The surface covered by the 65-residue binder is a mixed patch on a bacterial SnoaL-like domain-containing protein: a helix rich in basic residues and methionines, a neighbouring stretch of strands carrying aromatic side chains, and loops that supply an asparagine, a histidine and an aspartate. The binder lays three helices across it, with a short loop between the second and third helices that also meets the target. All structures and outcomes here were computed: the complexes were predicted and then judged at the interface, and nothing was measured.

The target sequence: MKKVLVALFGLVAFYHAHVAADDFDYDAFVKAYYQAQVATQQPDATKEDLEHYLSFLTEDVGNQHFPNAPDDSREPDGKALMRKGMTHYLGGHTEYKAELMSYEVGYNAVVIKHKFSASGKRADGSEFSYAKTALDVLELEAGKVSVIRRYSK

The starting binder: MSEEEDNELFKRIELKLYKYMKTKKATREEVLEVKKFFTRYGYAGSAPYEDNMDIIEELLREIDQ

This is the structural model for those sequences.
């Protein structure tokens, strides 16, 4: 009785773990992640929006922006550094438009092709605008982003 | 450092970059120092980070020509 019960429990636990790993909903993840990222860029973005986006990331997240910031190293304070810079920029756009163009997923990797355009005011009161197309390559670890690699023009 | 102190530091460096953009008299080393600041603390996809990087790239291109 005890040996049979232990074996059944082990088989059920193994089966659940295997099914759960195979059932990661990449489509839902990409949509939620991208929506959260875009929310941080809006003219009315809040610290709550920022913390929601940051909740997708590991504490030691690597954050690369090729070619100007090519270092993708994971560091103990990686998310803390992102929070610091992103907090400064909250509400810095007067207009922000974004389009998710396509994505590819699987094997703990996510690749997002997207474009965005924005306008705003600089610290000296002058105006800016920009438009970019980007490829965001994300590595996942236990359902969180552990490395961000952005390639844009 | 407090959030307010961080914001003042960011603003000081941003104003320095904008002065470089207007005067066109910064050295390569001065522009690279500003670049290092924003790439250490920056987040891609946020203004004015993207705008700051565009300014930096143009300044370096002009200096290197």
């Amino acid at each position: 009785m005890k040996k049979v019960l232990v074996a059944l429990f082990g088989l059920v636990a193994f089966y659940h773990a295997h099914v759960a790993a195979d059932d990661f909903d990449y489509d839902a993840f990409v949509k939620a992640y991208y929506q959260a990222q875009v929310a941080t860029q809006q003219p009315d973005a809040t610290k709550e929006d920022l913390e929601h986006y940051l909740s997708f990331l590991t504490e030691d997240v690597g954050n690369q922006h090729f070619p100007n910031a090519p270092d993708d190293s994971r560091e103990p304070d990686g998310k803390a550094l992102m929070r610091k810079g992103m907090t400064h920029y909250l509400g810095g756009h007067t207009e922000y438009k974004a389009e998710l163009m396509s994505y590819e997923v699987g094997y703990n990797a996510v690749v997002i092709k997207h474009k965005f355009s924005a306008s705003g005011k600089r610290a000296d009161g002058s105006e800016f605008s920009y438009a970019k197309t980007a490829l965001d390559v994300l590595e996942l670890e236990a359902g969180k982003v552990s490395v961000i690699r952005r390639y844009s023009k | 450092m407090s959030e307010e102190e961080d914001n003042e530091l960011f603003k000081r460096i941003e104003l320095k970059l904008y002065k470089y953009m207007k005067t066109k008299k910064a050295t390569r080393e001065e522009v690279l120092e500003v670049k290092k600041f924003f790439t250490r603390y920056g987040y891609a996809g946020s203004a004015p980070y993207e705008d700051n990087m565009d300014i930096i790239e143009e300044l370096l291109r002009e200096i290197d020509q």

In the starting model, helix 1 of the binder ran along the target's basic helix. Binder Glu3 paired with target Lys47, Asp6 with target Lys84, and Asn7 and Glu14 hydrogen-bonded to target His88, while Phe10 lay against target Gly85 and His88. Further along, binder Tyr18 covered target Arg122, Ala123 and Asp124, and Lys22 formed a salt bridge with that same aspartate. Helix 2 placed Lys35 and Thr39 on target Asn68 and Tyr41 on target Leu81 and Lys84. In the loop, Tyr43 reached target Met82 and Met86. Helix 3 set Ala47 among target His93, Phe128 and Tyr130, Glu50 on target Phe116 and Tyr130, and Asp51 in a salt bridge with target Arg122. This was the first template.

The first variant carried Arg12Glu/Glu50Leu, and the pair was predicted to be helpful. Binder residue 12, on helix 1, had no steady contact with the target in either form. Residue 50, on helix 3, rested on target Phe116 and Tyr130 both as glutamate and as leucine. An apolar side chain probably suits those two aromatic rings better than a charged one, though the pair was not separated. Elsewhere, binder Arg40 came to rest on target Leu81, while Lys35 lost its hydrogen bond to target Asn68. Both substitutions entered the template.

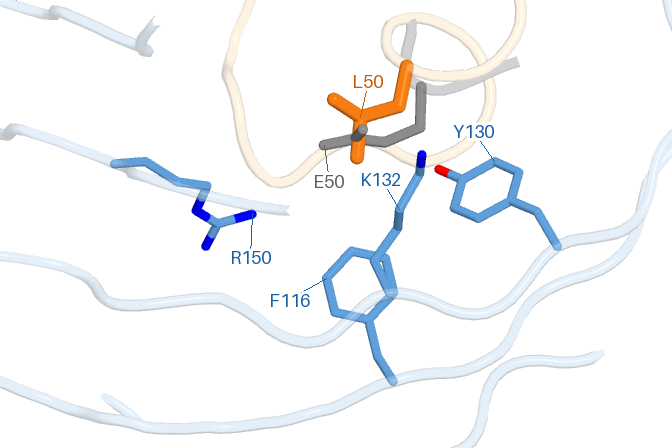
Glu50Leu in close-up, with the old side chain in gray, the new one in orange and the target's Phe116, Tyr130, Lys132 and Arg150 in blue. These views use one predicted model apiece and draw its polar contacts as dashes; a bond that most other predictions lack is treated as absent in the text.

Next came Ala47Pro, alone, near the start of helix 3. It was predicted to be harmful. The alanine had sat on target His93 and Tyr130; the proline kept both, added target Gln41 and Tyr96, and made a backbone hydrogen bond to Tyr130. The local contacts therefore do not explain the loss. Away from the site, binder Arg40 came off target Leu81, Tyr43 came off target Tyr53, and Ala44 lost a backbone hydrogen bond to target Arg150. Proline's stiff backbone may have contributed to these shifts. The template kept Ala47.

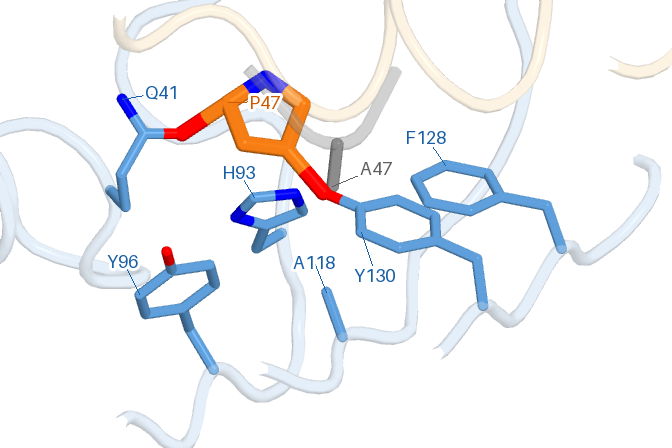
Ala47Pro in close-up, with the target's Gln41, His93, Tyr96, Ala118, Phe128 and Tyr130.

Tyr41Phe/Gly45Val altered the end of helix 2 and the loop after it, and was predicted to be very harmful. In the template, binder Tyr41 lay on target Leu81 and Lys84, and Gly45 made only slight contact with target Gln41, Tyr96 and Arg150. The variant could not be placed on the target with confidence, so it offers no new contacts to compare. Replacing glycine with a branched side chain adds bulk to the loop, a plausible cause, but the two substitutions were never tested apart. The template stood.

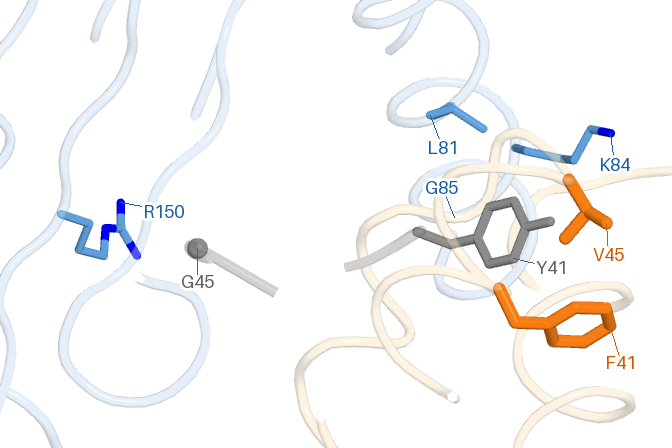
Tyr41Phe/Gly45Val laid onto the earlier design's pose, with the target's Leu81, Lys84, Gly85 and Arg150.

Tyr18Phe/Ala47Ser/Asp51Asn joined one change on helix 1 to two on helix 3. Together they were predicted to be very harmful. Binder Phe18 kept target Arg122 and Asp124 but lost Ala123. Ser47 still touched target His93 and Tyr130. Asn51 exchanged the salt bridge with target Arg122 for a hydrogen bond and no longer touched Tyr130, though it stayed on Phe128. Losing the negative charge opposite an arginine is a likely part of the cost, but the trio does not show how much each member contributed. None was carried forward.

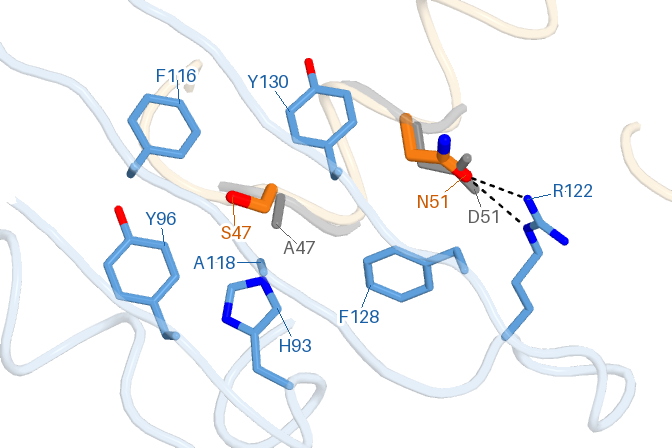
Ala47Ser and Asp51Asn in close-up, with the target's His93, Tyr96, Phe116, Ala118, Arg122, Phe128 and Tyr130.

A single substitution on helix 3 followed, Asp54Tyr, and this too was predicted to be harmful. Binder Asp54 had only grazed target Lys132, and the tyrosine did no more than graze target Tyr130. The change gave up a negative charge near a lysine, which may have mattered. Binder Asn52 gained a hydrogen bond to target Tyr89, but Ser46 came off that tyrosine, Tyr49 lost its hydrogen bond to target His65, and Ala44 lost its backbone hydrogen bond to target Arg150. Asp54 stayed in the template.

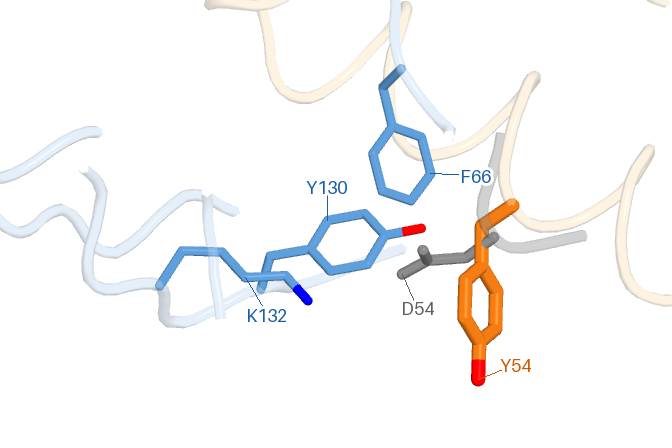
Asp54Tyr in close-up, with the target's Phe66, Tyr130 and Lys132.

In Arg40Glu/Ala47Val, one substitution fell on helix 2 and the other on helix 3; the variant was predicted to be very harmful. Binder Arg40 had rested on target Leu81, which Glu40 scarcely reached. Val47, by contrast, touched more of the target than alanine had, adding Phe116, Ala118 and Phe128 to His93 and Tyr130. More contact at residue 47 thus came with a much poorer prediction, and the contacts do not say why. Both template residues were retained.

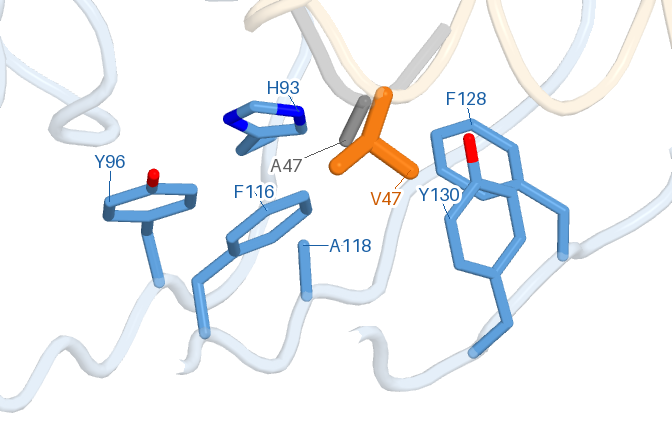
Ala47Val in close-up, with the target's His93, Tyr96, Phe116, Ala118, Phe128 and Tyr130.

Phe10Ser/Tyr18Val/Tyr49Thr replaced three aromatic residues at once, two on helix 1 and one on helix 3. The prediction was again very harmful. In the template, binder Phe10 covered target Lys84, Gly85 and His88; Tyr18 covered target Arg122, Ala123 and Asp124; and Tyr49 lay on target His65 and Tyr89, with a hydrogen bond to the histidine. The variant had no trustworthy placement on the target. Removing so much aromatic surface together is the likely reason, with no way to rank the three. The template was unchanged.

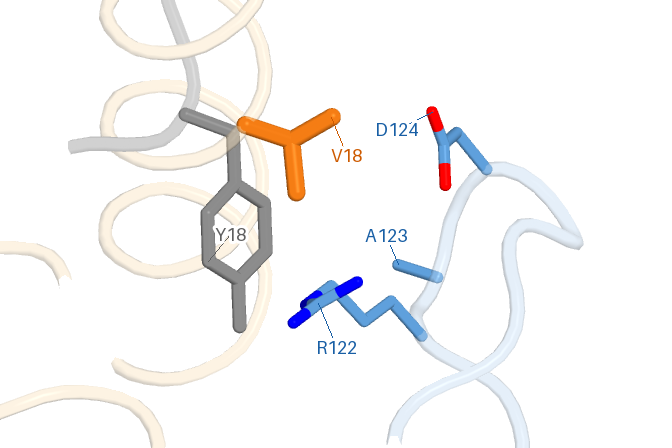
Tyr18Val in close-up, with the target's Arg122, Ala123 and Asp124.

Phe10Val/Ala47Met again paired helix 1 with helix 3, and was predicted to be harmful. Binder Val10 held on to target His88 but lost Lys84 and Gly85, as might be expected of a smaller side chain. Met47 kept target His93 and lost Tyr130, despite being larger than alanine. Binder Glu14 moved its hydrogen bond from target His88 to Tyr89, and Arg40 came off target Leu81. The harm cannot be assigned to one substitution, and neither was kept.

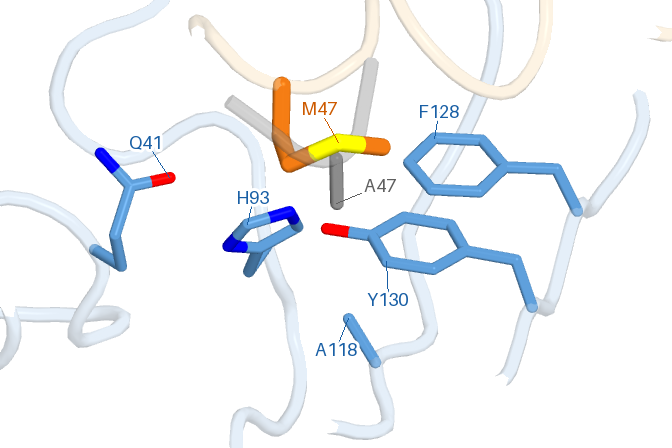
Ala47Met in close-up, with the target's Gln41, His93, Ala118, Phe128 and Tyr130.

Leu9Lys/Pro48Ala/Asn52Ser, one change on helix 1 and two on helix 3, was predicted to be helpful. Binder residue 9 had no steady target contact before or after. Ala48 kept target Tyr89 and Phe128 but let go of His93, and Ser52 lost the slight touch that asparagine had made on Tyr89. Binder Lys35 regained its hydrogen bond to target Asn68, Thr39 settled on the same asparagine, and Arg40 formed a salt bridge with target Glu75. Against this, binder Gly42 and Ala44 each lost a backbone hydrogen bond, to target Asn63 and Arg150. The new polar contacts may have outweighed the losses, but the gain belongs to the set. All three substitutions joined the template.

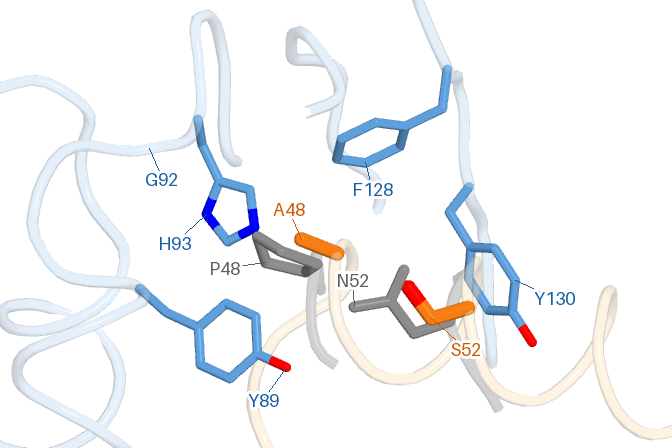
Pro48Ala and Asn52Ser in close-up, with the target's Tyr89, Gly92, His93, Phe128 and Tyr130.

Asn7Val/Tyr43Arg/Ala48Lys was built on this updated template and was predicted to be harmful. Binder Val7 could not replace asparagine's hydrogen bond to target His88. Arg43 gave up target Met82, Met86 and Tyr89; its side chain instead hydrogen-bonded to the backbone of target Asn63 and Asp71 and lay on His65 and Ala69. Lys48 stayed on target Tyr89 and Phe128 and added a hydrogen bond to the backbone of Lys121. A charged arginine is probably a poor substitute for an aromatic ring beside methionines, yet the three changes were not separated. Binder Lys35 also lost target Asn68. The template remained as before.

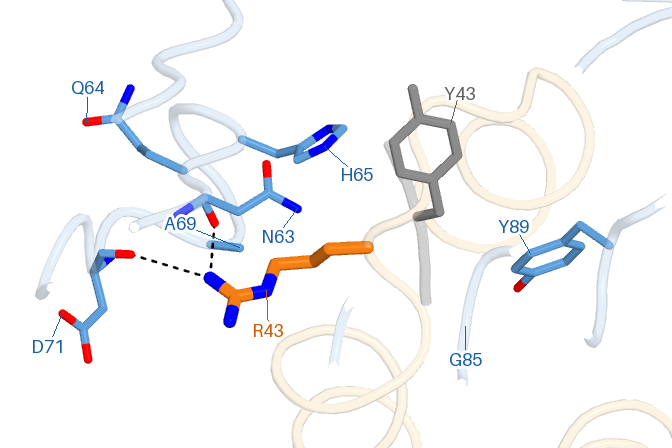
Tyr43Arg in close-up, with the target's Asn63, Gln64, His65, Ala69, Asp71, Gly85 and Tyr89.

Glu3Ser/Glu14Asp changed two acidic residues on helix 1 and was predicted to be harmful. Binder Glu3 had paired with target Lys47 and rested on Thr87; Ser3 kept no steady contact with either. Asp14 preserved the hydrogen bond to target His88 but not the packing against it. Loss of the charge facing the lysine is the simplest explanation, although binder Lys35 also came away from target Asn68. Both glutamates stayed.

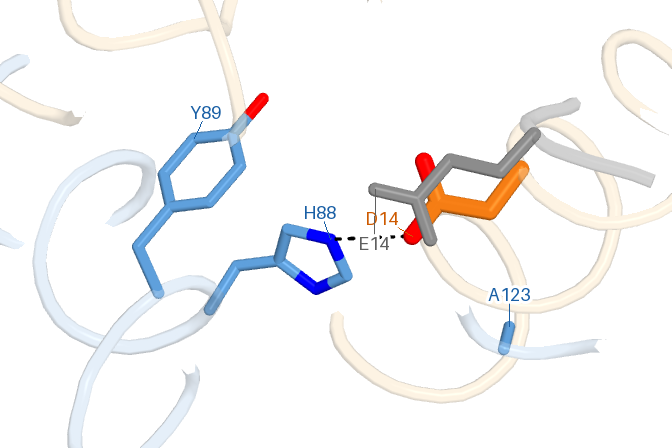
Glu14Asp in close-up, with the target's His88, Tyr89 and Ala123.

Ala44Ser, a single substitution in the loop, was predicted to be harmless, with no real change either way. The serine stayed on target His65 and gained a hydrogen bond to target Arg150. Meanwhile, binder Lys35 lost its hydrogen bond to target Asn68 and Arg40 its salt bridge with target Glu75, so the polar gain may simply have been offset. Ala44 was retained.

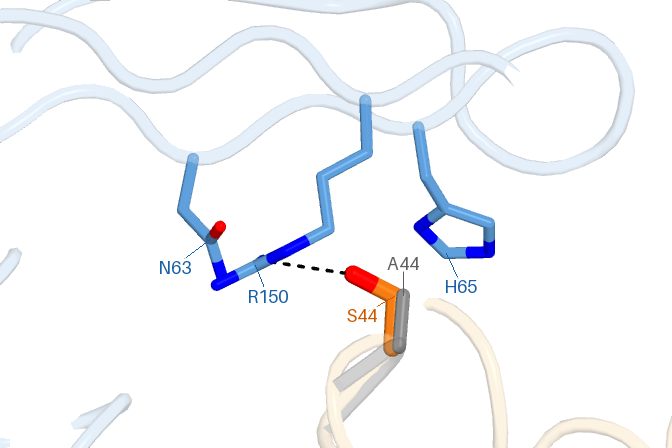
Ala44Ser in close-up, with the target's Asn63, His65 and Arg150.

Lys35Arg/Ala47Leu, on helices 2 and 3, was predicted to be very harmful. Binder Arg35 had no steady contact, where lysine had held target Asn68. Leu47 lost both the packing and the backbone hydrogen bond to target His93, and lay instead on Phe116, Ser117, Ala118 and Tyr130. The bulk of leucine may have displaced it from the histidine, but the damage could come from either position. Neither change was adopted.

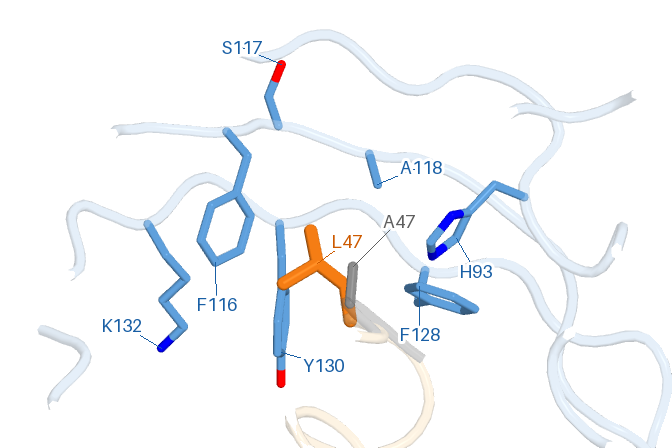
Ala47Leu in close-up, with the target's His93, Phe116, Ser117, Ala118, Phe128, Tyr130 and Lys132.

Asp6Leu/Asn7Thr/Phe10Leu, all on helix 1, was predicted to be harmless overall. Binder Leu6 gave up the salt bridge with target Lys84 but still packed against it. Thr7 lost the hydrogen bond to target His88, and Leu10 kept that histidine but lost Tyr89. Binder Met1 gained a backbone hydrogen bond to Lys84. Gains and losses may have cancelled, and the template did not change.

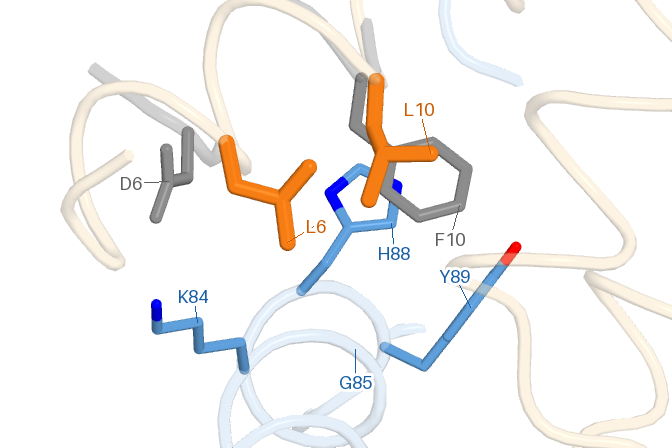
Phe10Leu and Asp6Leu in close-up, with the target's Lys84, Gly85, His88 and Tyr89.

Asp6Leu was then tried alone, and by itself it was predicted to be helpful. The leucine again lay on target Lys84 without the salt bridge, and the backbone hydrogen bond from binder Met1 to Lys84 appeared again. Binder Ala48 also gained a backbone hydrogen bond to target His93, while Arg40 lost its salt bridge with Glu75. Apolar contact with the lysine's carbon chain may be worth more here than the charge pair. Compared with the preceding variant, Asn7Thr and Phe10Leu together appear to have cancelled this benefit. Leu6 entered the template.

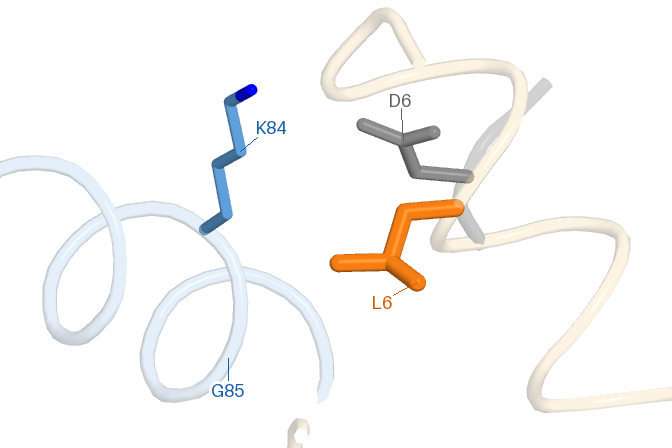
Asp6Leu in close-up, with the target's Lys84 and Gly85.

Glu57Asp, toward the end of helix 3, was predicted to be harmless. Both side chains only brushed target Asn68, and they carry the same charge, so a negligible effect is unsurprising. Glu57 was kept.

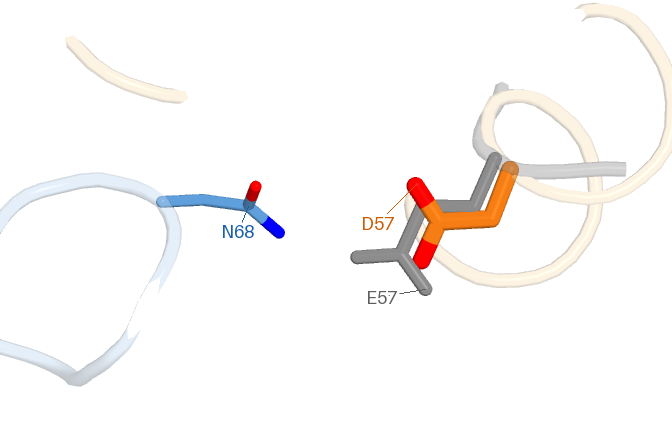
Glu57Asp in close-up, with the target's Asn68.

Leu6Val returned to helix 1 and was likewise predicted to be harmless. Valine packed on target Lys84 as leucine had. Binder Glu14 regained its packing on target His88, while Tyr43 lost target Tyr89. Both residues are apolar, which fits the similar result, and Leu6 remained.

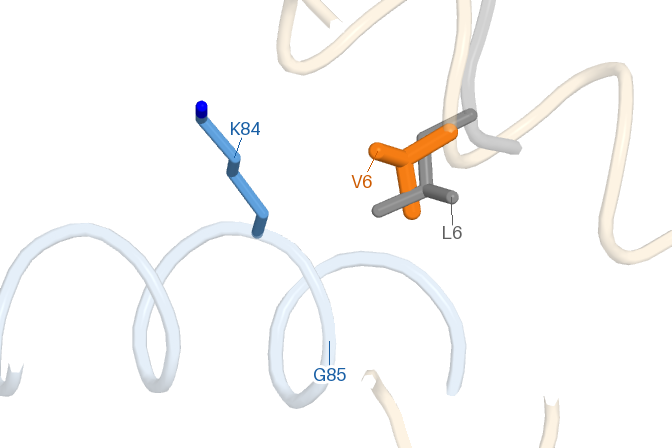
Leu6Val in close-up, with the target's Lys84 and Gly85.

The best design overall was therefore the template carrying Asp6Leu, Leu9Lys, Arg12Glu, Pro48Ala, Glu50Leu and Asn52Ser, predicted to be far better than the starting binder.

The final binder: MSEEELNEKFKEIELKLYKYMKTKKATREEVLEVKKFFTRYGYAGSAAYLDSMDIIEELLREIDQ

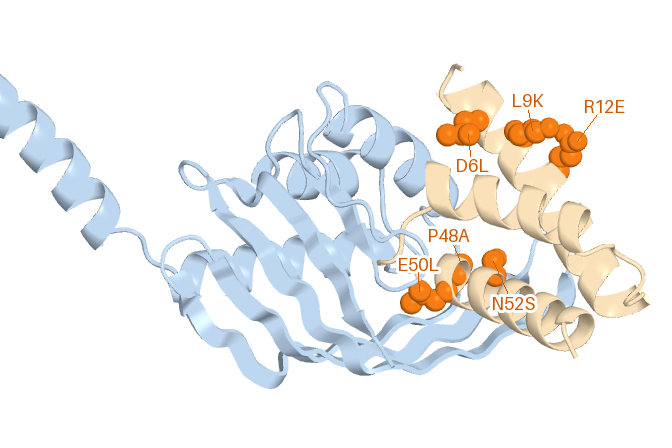
The whole final complex, with the target in pale blue, the binder in pale orange and the side chains that differ from the start as orange spheres.

The predictions favor a binder that meets this target with distinct chemistry in each region. Along the basic helix, they favor an acid at binder position 3 for target Lys47 and a modest apolar residue at position 6 against target Lys84, where leucine surpassed aspartate and valine matched leucine. Asparagine at 7 and an aromatic at 10 serve target His88; every variant that changed them did so in company, so their individual worth is uncertain. Tyrosines at 18, 41, 43 and 49 supply broad aromatic contact, and each combination that removed one fared worse, again without isolating it.

On helix 3, position 47 is best left as alanine: proline alone was harmful, and serine, valine, methionine and leucine all appeared in harmful combinations, even when they touched more of the target. Leucine at 50 suits target Phe116 and Tyr130, and an acid at 51 suits target Arg122, though both lessons rest on combined changes. Aspartate at 54 is better supported, since tyrosine there was harmful on its own. Positions 44 and 57 tolerated the mild single changes tried. What the predictions advise against is adding bulk at 47, stripping aromatics from the interface, or discarding acids that face the target's lysines and arginine, with position 6 the clear exception.